# Reshaping an antibody against a Pseudomonas phospholipase domain-containing protein

A phenylalanine on a target loop, reached by both antibody chains, is the landmark of this site. Beside it lies a leucine, and around them are arginines and acidic residues. The target is a phospholipase domain-containing protein from Pseudomonas aeruginosa, possibly just one domain of it, and the binder is an antibody Fv. All structures and binding outcomes here were computed, not measured.

Target sequence: PAVRIDYEPLFGNLRVQLINRGRHPVKLTVKDNVYRQGERRTVNVPPGQRREVRYSLRSSGNWYDFSVSAQGADSFLRRFSGRMEDGRSGFSDPGMGLGTLTF

Starting design: VH: EVKLDETGGGLVQPGRPMKLSCVASGFNFEESLMNWVRQSPEKGLEWVAQIDPETSDGETYYSDSVKGRFTISRDDSKSSVYLQMNNLRAEDMGIYYCTSVYYTDEYWGQGTLVTVSA VL: DVVMTQTPLSLPVSLGDQASISCRSSQSLLNRGGVSFLHWYLQKPGQSPKLLIYKVSNRASGVPDRFSGSGSGTDFTLKISRVEAEDLGVYFCSQVQHDPPTFGGGTKLEIK

Predicted starting complex, target first:
Amino acid sequence: PAVRIDYEPLFGNLRVQLINRGRHPVKLTVKDNVYRQGERRTVNVPPGQRREVRYSLRSSGNWYDFSVSAQGADSFLRRFSGRMEDGRSGFSDPGMGLGTLTF
Amino acid sequence: EVKLDETGGGLVQPGRPMKLSCVASGFNFEESLMNWVRQSPEKGLEWVAQIDPETSDGETYYSDSVKGRFTISRDDSKSSVYLQMNNLRAEDMGIYYCTSVYYTDEYWGQGTLVTVSA
Amino acid sequence: DVVMTQTPLSLPVSLGDQASISCRSSQSLLNRGGVSFLHWYLQKPGQSPKLLIYKVSNRASGVPDRFSGSGSGTDFTLKISRVEAEDLGVYFCSQVQHDPPTFGGGTKLEIK
């Protein structure tokens, strides 16, 4: 699966887009590591579709820190942390990371 | 050209319902946040309700003054957002604007007047 | 709810004058990252409000550079360096830092 980050600057919302370009459904868990006491959201993404988790960045001042993991795939874990620089988009594929902040 | 056309306003008696509609065109409605904002001489501009894009499960949010009485909804196949207003009160009177937000683009319709009178 | 207080309520000017409008919030809009979600709108006669400035100082698309915004915390200012006839109307500040979003009461910019 791929993860894309978008930012809506007027209300300070982070859009975490979960993109399944594969032929099988995937179940992804998004964990907020710092700003929401480890809140987890589990999302089923059908083949060829995408789903979205939204976070307000207003209380954190545009900082984010979350992880995305796949159910039944212990090796898939991606952590995204940083500060949103207004209107920037980022994404990553399994095995290829493009336009995202990771450490 | 972006357009937001509100309809459904008019005169309504206290305690009665009314439904507002807003038809959108000319922008990415499916990924836009949609709001209702009202304006009255006494209270000025007041945010009423917001609905997230359907791609984020269309979560809804309400001001405390309308919570439990008003319901915002959207139908992306018709590029429309709605406000079902139940148990209307005098303080709900005003011009209701449909607004859209997509990144730094924010659009407002021309508004529809809601008058609450016995 | 965060109360947004604008002064003055009415601001008579001559064309070409500089204008300054104040907005004060009842709670700080300064978050942990130093960002404030404070916006300005202009409502021209007979029209709906339109976004003018977002996040204190960023001009919306198409807004002339004679408009500038500044401030931090609880005190914010909108300035117009040289007022033109098309600038007349009612200016609102708005905060979305805290839920629910709230608006100021408006400042009417008018010819004296």

Binder residues are labelled HC (heavy chain) or LC (light chain), and unlabelled residues belong to the target. Numbering is sequential along each chain and follows no antibody scheme. Each mutant was built on the running best, initially the starting design, and compared with it.

## HC L33V

With HC L33V, predicted affinity was neither gained nor lost. The CDR-H1 leucine had rested against target E8, F11 and R54, whereas the shorter valine only grazed E8 and R54. HC Y103 also lost contact with Y7 and its hydrogen bond to R15. These losses seemed tolerable, but the leucine stayed.

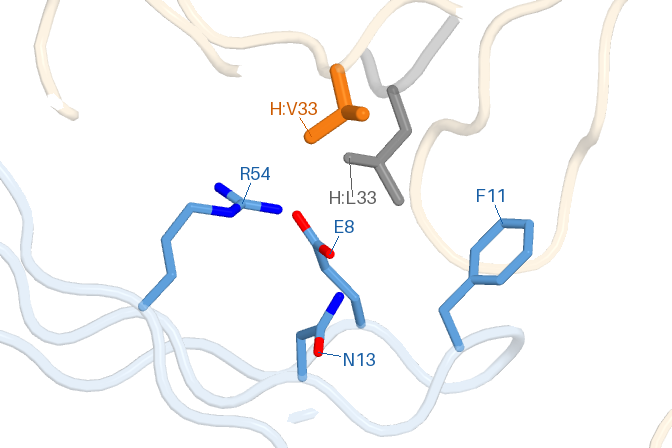
HC L33V near target E8, F11 and R54, with the old side chain gray, the new one orange and target residues blue. Only one of the repeated predictions is pictured each time, with dashes for its possible hydrogen bonds; a bond that most other predictions lack is treated as absent in the text.

## LC D99N

Predicted binding after LC D99N was essentially unchanged. In CDR-L3, a salt bridge to target R58 became a hydrogen bond, suggesting that a neutral polar partner could serve this arginine. The aspartate was retained.

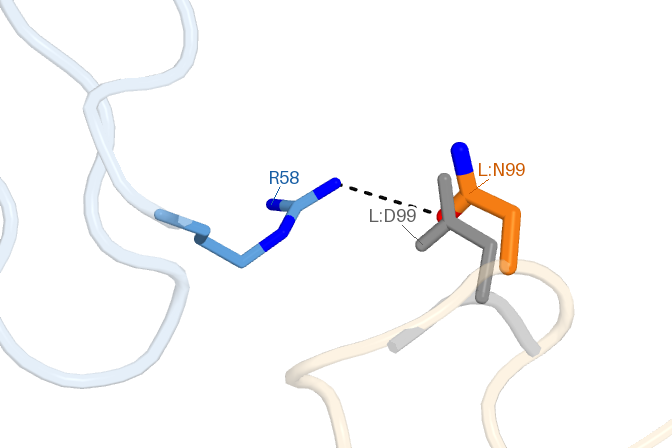
LC D99N beside target R58.

## LC G33F

Introduced into this binder, LC G33F was a predicted setback. The CDR-L1 glycine had hydrogen-bonded to target R83 through its backbone. The mutant had no reliable modelled pose, so the cause was uncertain, although a bulky ring may not fit where glycine approaches so closely. Glycine stayed.

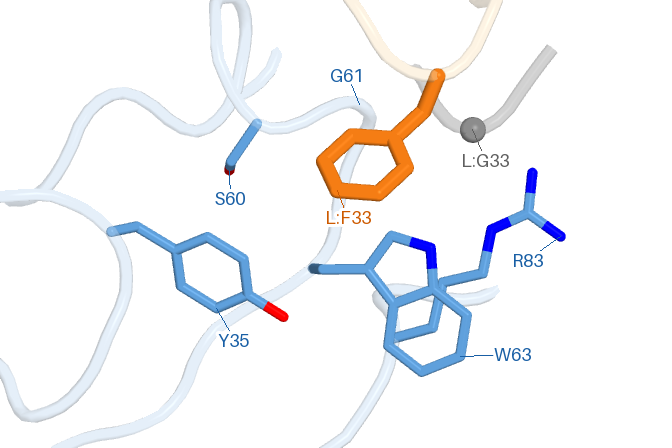
LC G33F with target S60, G61, W63 and R83.

## HC T104N

The HC T104N mutant kept the predicted binding strength of the running best. The CDR-H3 threonine had leaned on target P9, while asparagine merely brushed P9 and L10. That packing apparently mattered little, and the replacement was not adopted.

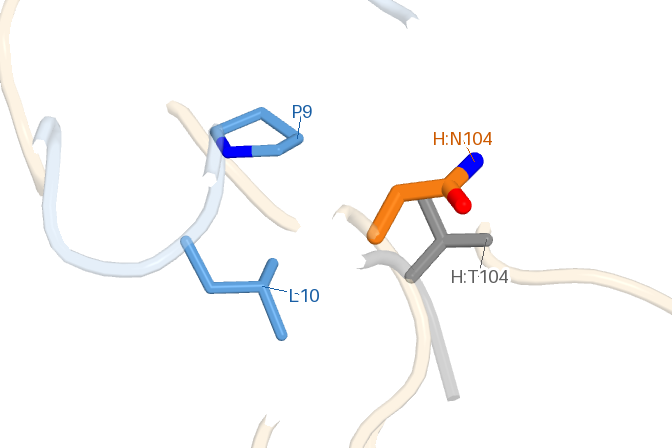
HC T104N near target P9 and L10.

## HC Y103R and LC P101M

As a result of HC Y103R and LC P101M together, predicted affinity rose. In CDR-H3, tyrosine had hydrogen-bonded to target D6 and R15 and lain against D6 and Y7. Arginine exchanged these contacts for a salt bridge to D6. In CDR-L3, methionine reached F11, where proline had made no consistent contact.

Elsewhere, LC R32 met Y35, LC G33 formed a backbone hydrogen bond with S60, and HC E106 left L10. Charge pairing and nonpolar packing were both plausible contributors, but this mutant could not separate them. It became the running best.

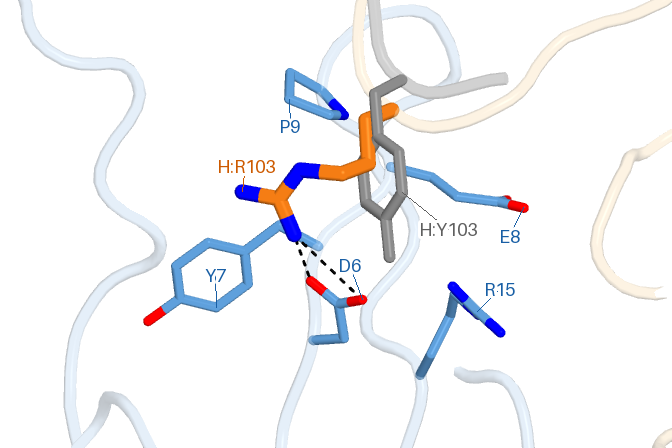
HC Y103R near target D6, Y7 and R15.

## HC T104D

Modelled binding after HC T104D stayed level. Aspartate preserved the contact with target P9 and added a salt bridge to R88, while LC G33 lost its bond to S60 and other contacts shifted. The new charge pair brought no net benefit, so threonine remained.

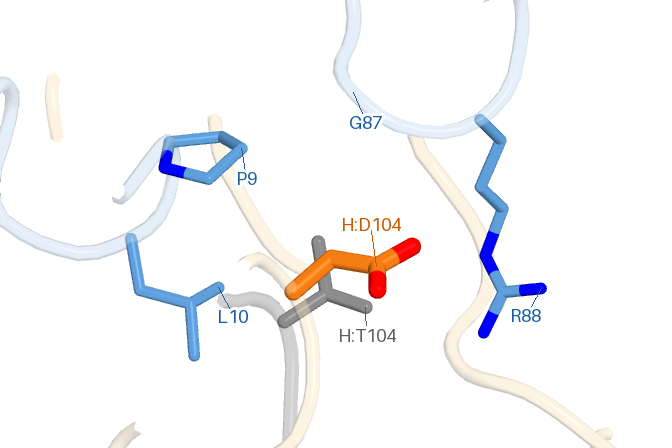
HC T104D with target P9 and R88.

## LC M101Q

LC M101Q was a neutral change for predicted binding. Glutamine hardly reached target F11, against which methionine had packed. This suggested that the methionine contact was not essential to the earlier gain, though methionine was kept.

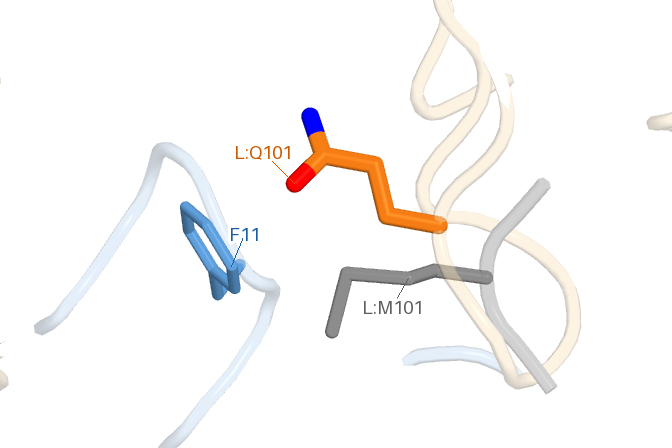
LC M101Q beside target F11.

## LC S57G

The LC S57G mutant matched the running best in predicted strength. Neither serine nor glycine at this CDR-L2 position engaged the target consistently, and a new contact between LC Y54 and D86 made no evident difference. Serine stayed.

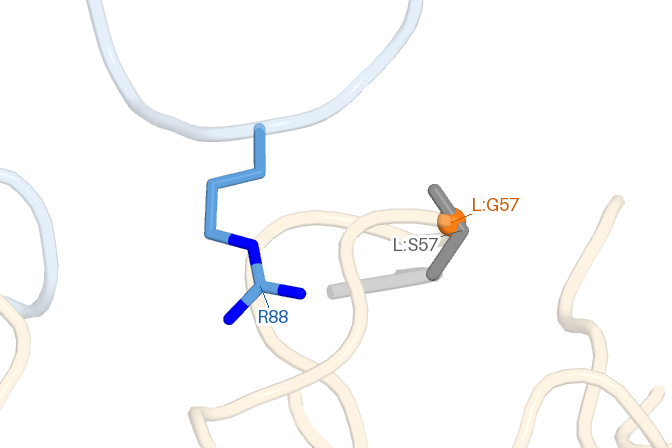
LC S57G near target R88.

## HC T55S

With HC T55S, computed affinity neither rose nor fell. The CDR-H2 threonine had made a backbone-to-backbone hydrogen bond with target E52, whereas serine bonded to R15. One polar contact seemingly stood in for another, and threonine was retained.

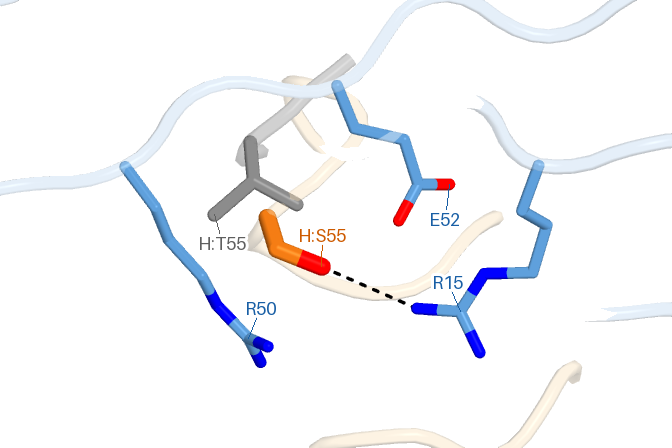
HC T55S with target R15, R50 and E52.

## LC S57N

Predicted binding after LC S57N was about the same. Like serine, asparagine found no lasting partner, consistent with a position outside the working interface. It was not carried forward.

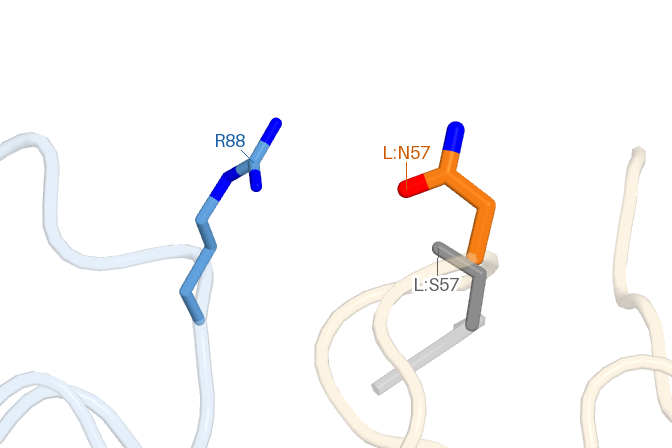
LC S57N near target R88.

## HC D52Q

HC D52Q was a setback for predicted binding. The CDR-H2 aspartate had both packed against target R54 and formed a salt bridge with it, but glutamine kept only the packing. LC R32 and LC G33 also lost their contacts with S60. The missing charge was a likely cause, and aspartate stayed.

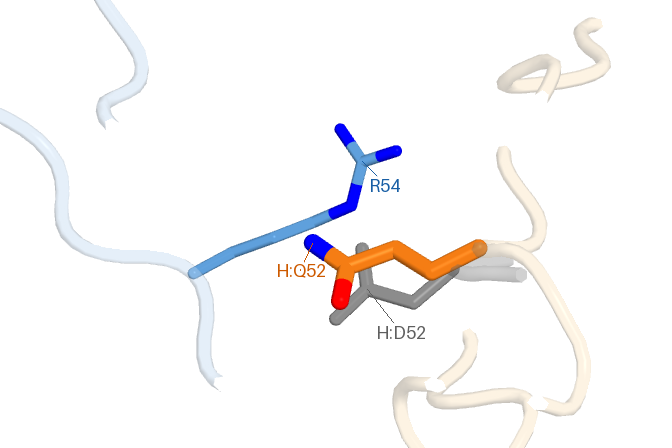
HC D52Q beside target R54.

## HC P53H and LC R32K

The mutant combining HC P53H and LC R32K held the predicted strength of the running best. In CDR-H2, proline had rested on target R54, while histidine packed against R15 and hydrogen-bonded to it. In CDR-L1, arginine had contacted Y35 and S60 and made a backbone bond with S59, while lysine only skimmed the two serines. A gain may have offset a loss, and neither replacement was kept.

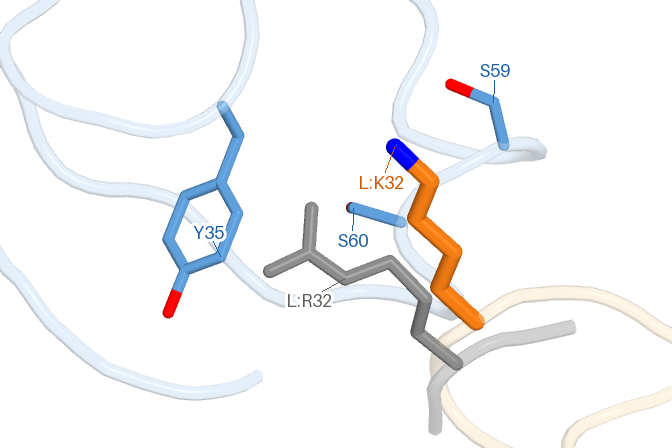
LC R32K with target Y35, S59 and S60.

## LC N31W and LC Q97N

With LC N31W and LC Q97N, expected affinity was neither gained nor lost. Both original residues, in CDR-L1 and CDR-L3 respectively, had hydrogen-bonded to the backbone of target R58. Tryptophan kept only a contact with S59, and the shorter asparagine scarcely met R58. Those bonds appeared dispensable, but the pair was not adopted.

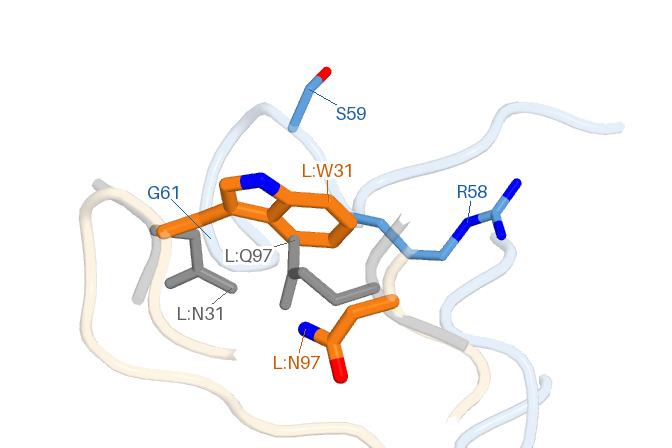
LC N31W and LC Q97N around target R58, S59 and G61.

## HC D52Q and HC R103Y

Predicted binding after HC D52Q and HC R103Y was sharply reduced. The salt bridges to target R54 and D6 vanished and the pose shifted, leaving glutamine near R40, R41 and T42 and tyrosine against S59. The drop exceeded that for HC D52Q alone, suggesting that HC R103 helped hold the binder in place, at least once the other bridge was gone. Both charged residues stayed.

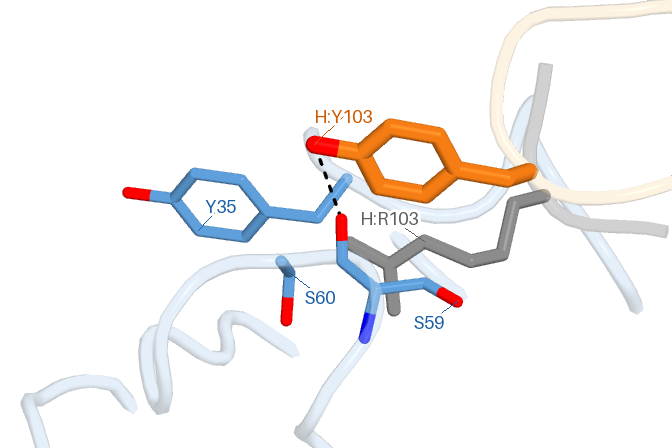
HC R103Y with target Y35, S59 and S60, showing the old binder laid onto the new pose.

## LC F37Y

Introduced into the running best, LC F37Y was a predicted improvement. The CDR-L1 phenylalanine had nestled against target F11, G12 and R58. Tyrosine preserved that packing, extended it to L10 and hydrogen-bonded to N62. Although some neighbouring CDR-L1 contacts were lost, the added hydroxyl probably paid off by finding a polar partner without sacrificing the ring. This mutant became the running best.

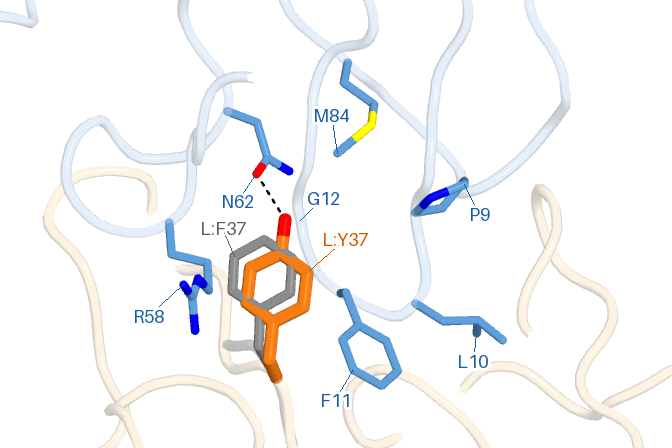
LC F37Y among target L10, F11, G12, R58 and N62.

## HC T55L

The HC T55L mutant gained predicted strength over the running best. Leucine kept the backbone hydrogen bond to target E52 and added packing against that residue, while HC L33 gained contact with E8. Since serine had been neutral here, the benefit plausibly came from a larger nonpolar side chain covering the glutamate's carbon stem. It was carried forward, even though HC R103 now sat near the like-charged R15.

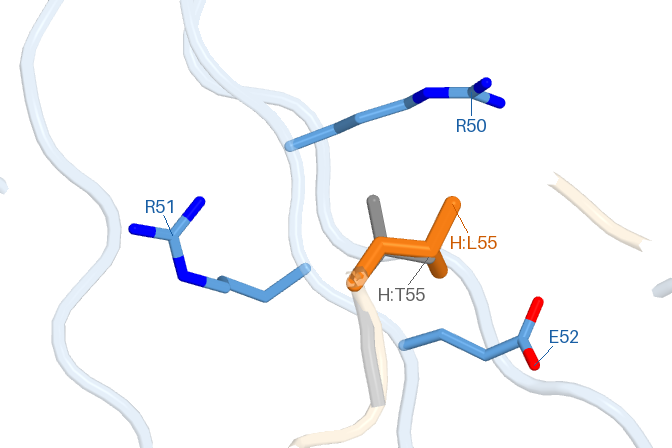
HC T55L beside target R50, R51 and E52.

## HC L33F

As a result of HC L33F, predicted affinity fell. Phenylalanine touched target E8 and F11 just as leucine had, and contacts elsewhere were both gained and lost, so they offered no clear explanation. Given the earlier tolerance of valine, the ring may have been too bulky. Leucine stayed.

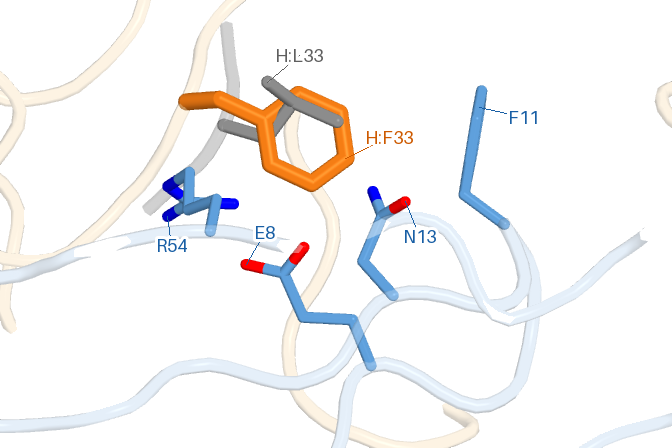
HC L33F near target E8, F11 and R54.

## The resulting design

The best design carried HC T55L, HC Y103R, LC F37Y and LC P101M. Its modelled interface was confident, and it was predicted to bind far better than the starting design.

Final sequence: VH: EVKLDETGGGLVQPGRPMKLSCVASGFNFEESLMNWVRQSPEKGLEWVAQIDPELSDGETYYSDSVKGRFTISRDDSKSSVYLQMNNLRAEDMGIYYCTSVYRTDEYWGQGTLVTVSA VL: DVVMTQTPLSLPVSLGDQASISCRSSQSLLNRGGVSYLHWYLQKPGQSPKLLIYKVSNRASGVPDRFSGSGSGTDFTLKISRVEAEDLGVYFCSQVQHDPMTFGGGTKLEIK

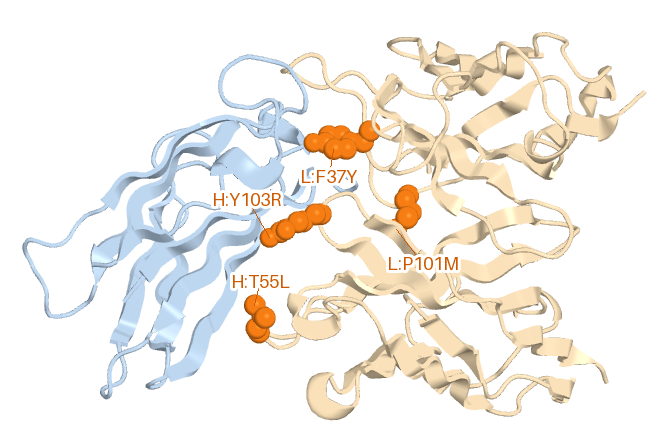
The final complex, with the target pale blue, the binder pale orange and side chains that differ from the start as orange spheres.

## What this target wants from a binder

The predictions favored a largely nonpolar cradle around target L10 and F11, formed by HC L33, HC V101, LC Y37, LC H39, LC L51, LC Y54, LC V96 and LC M101. Within it, tyrosine at LC 37 offered both a ring for packing and a hydroxyl for N62.

Around that core, they favored an acid at HC 52 for R54, arginine at HC 103 for D6, and leucine at HC 55 against E52. Not every salt bridge counted equally, since removing the one from LC 99 or adding one from HC 104 changed little.

The replacements to avoid, by these predictions, were a bulky ring at LC 33 or HC 33 and loss of the charge at HC 52, especially together with loss of the arginine at HC 103.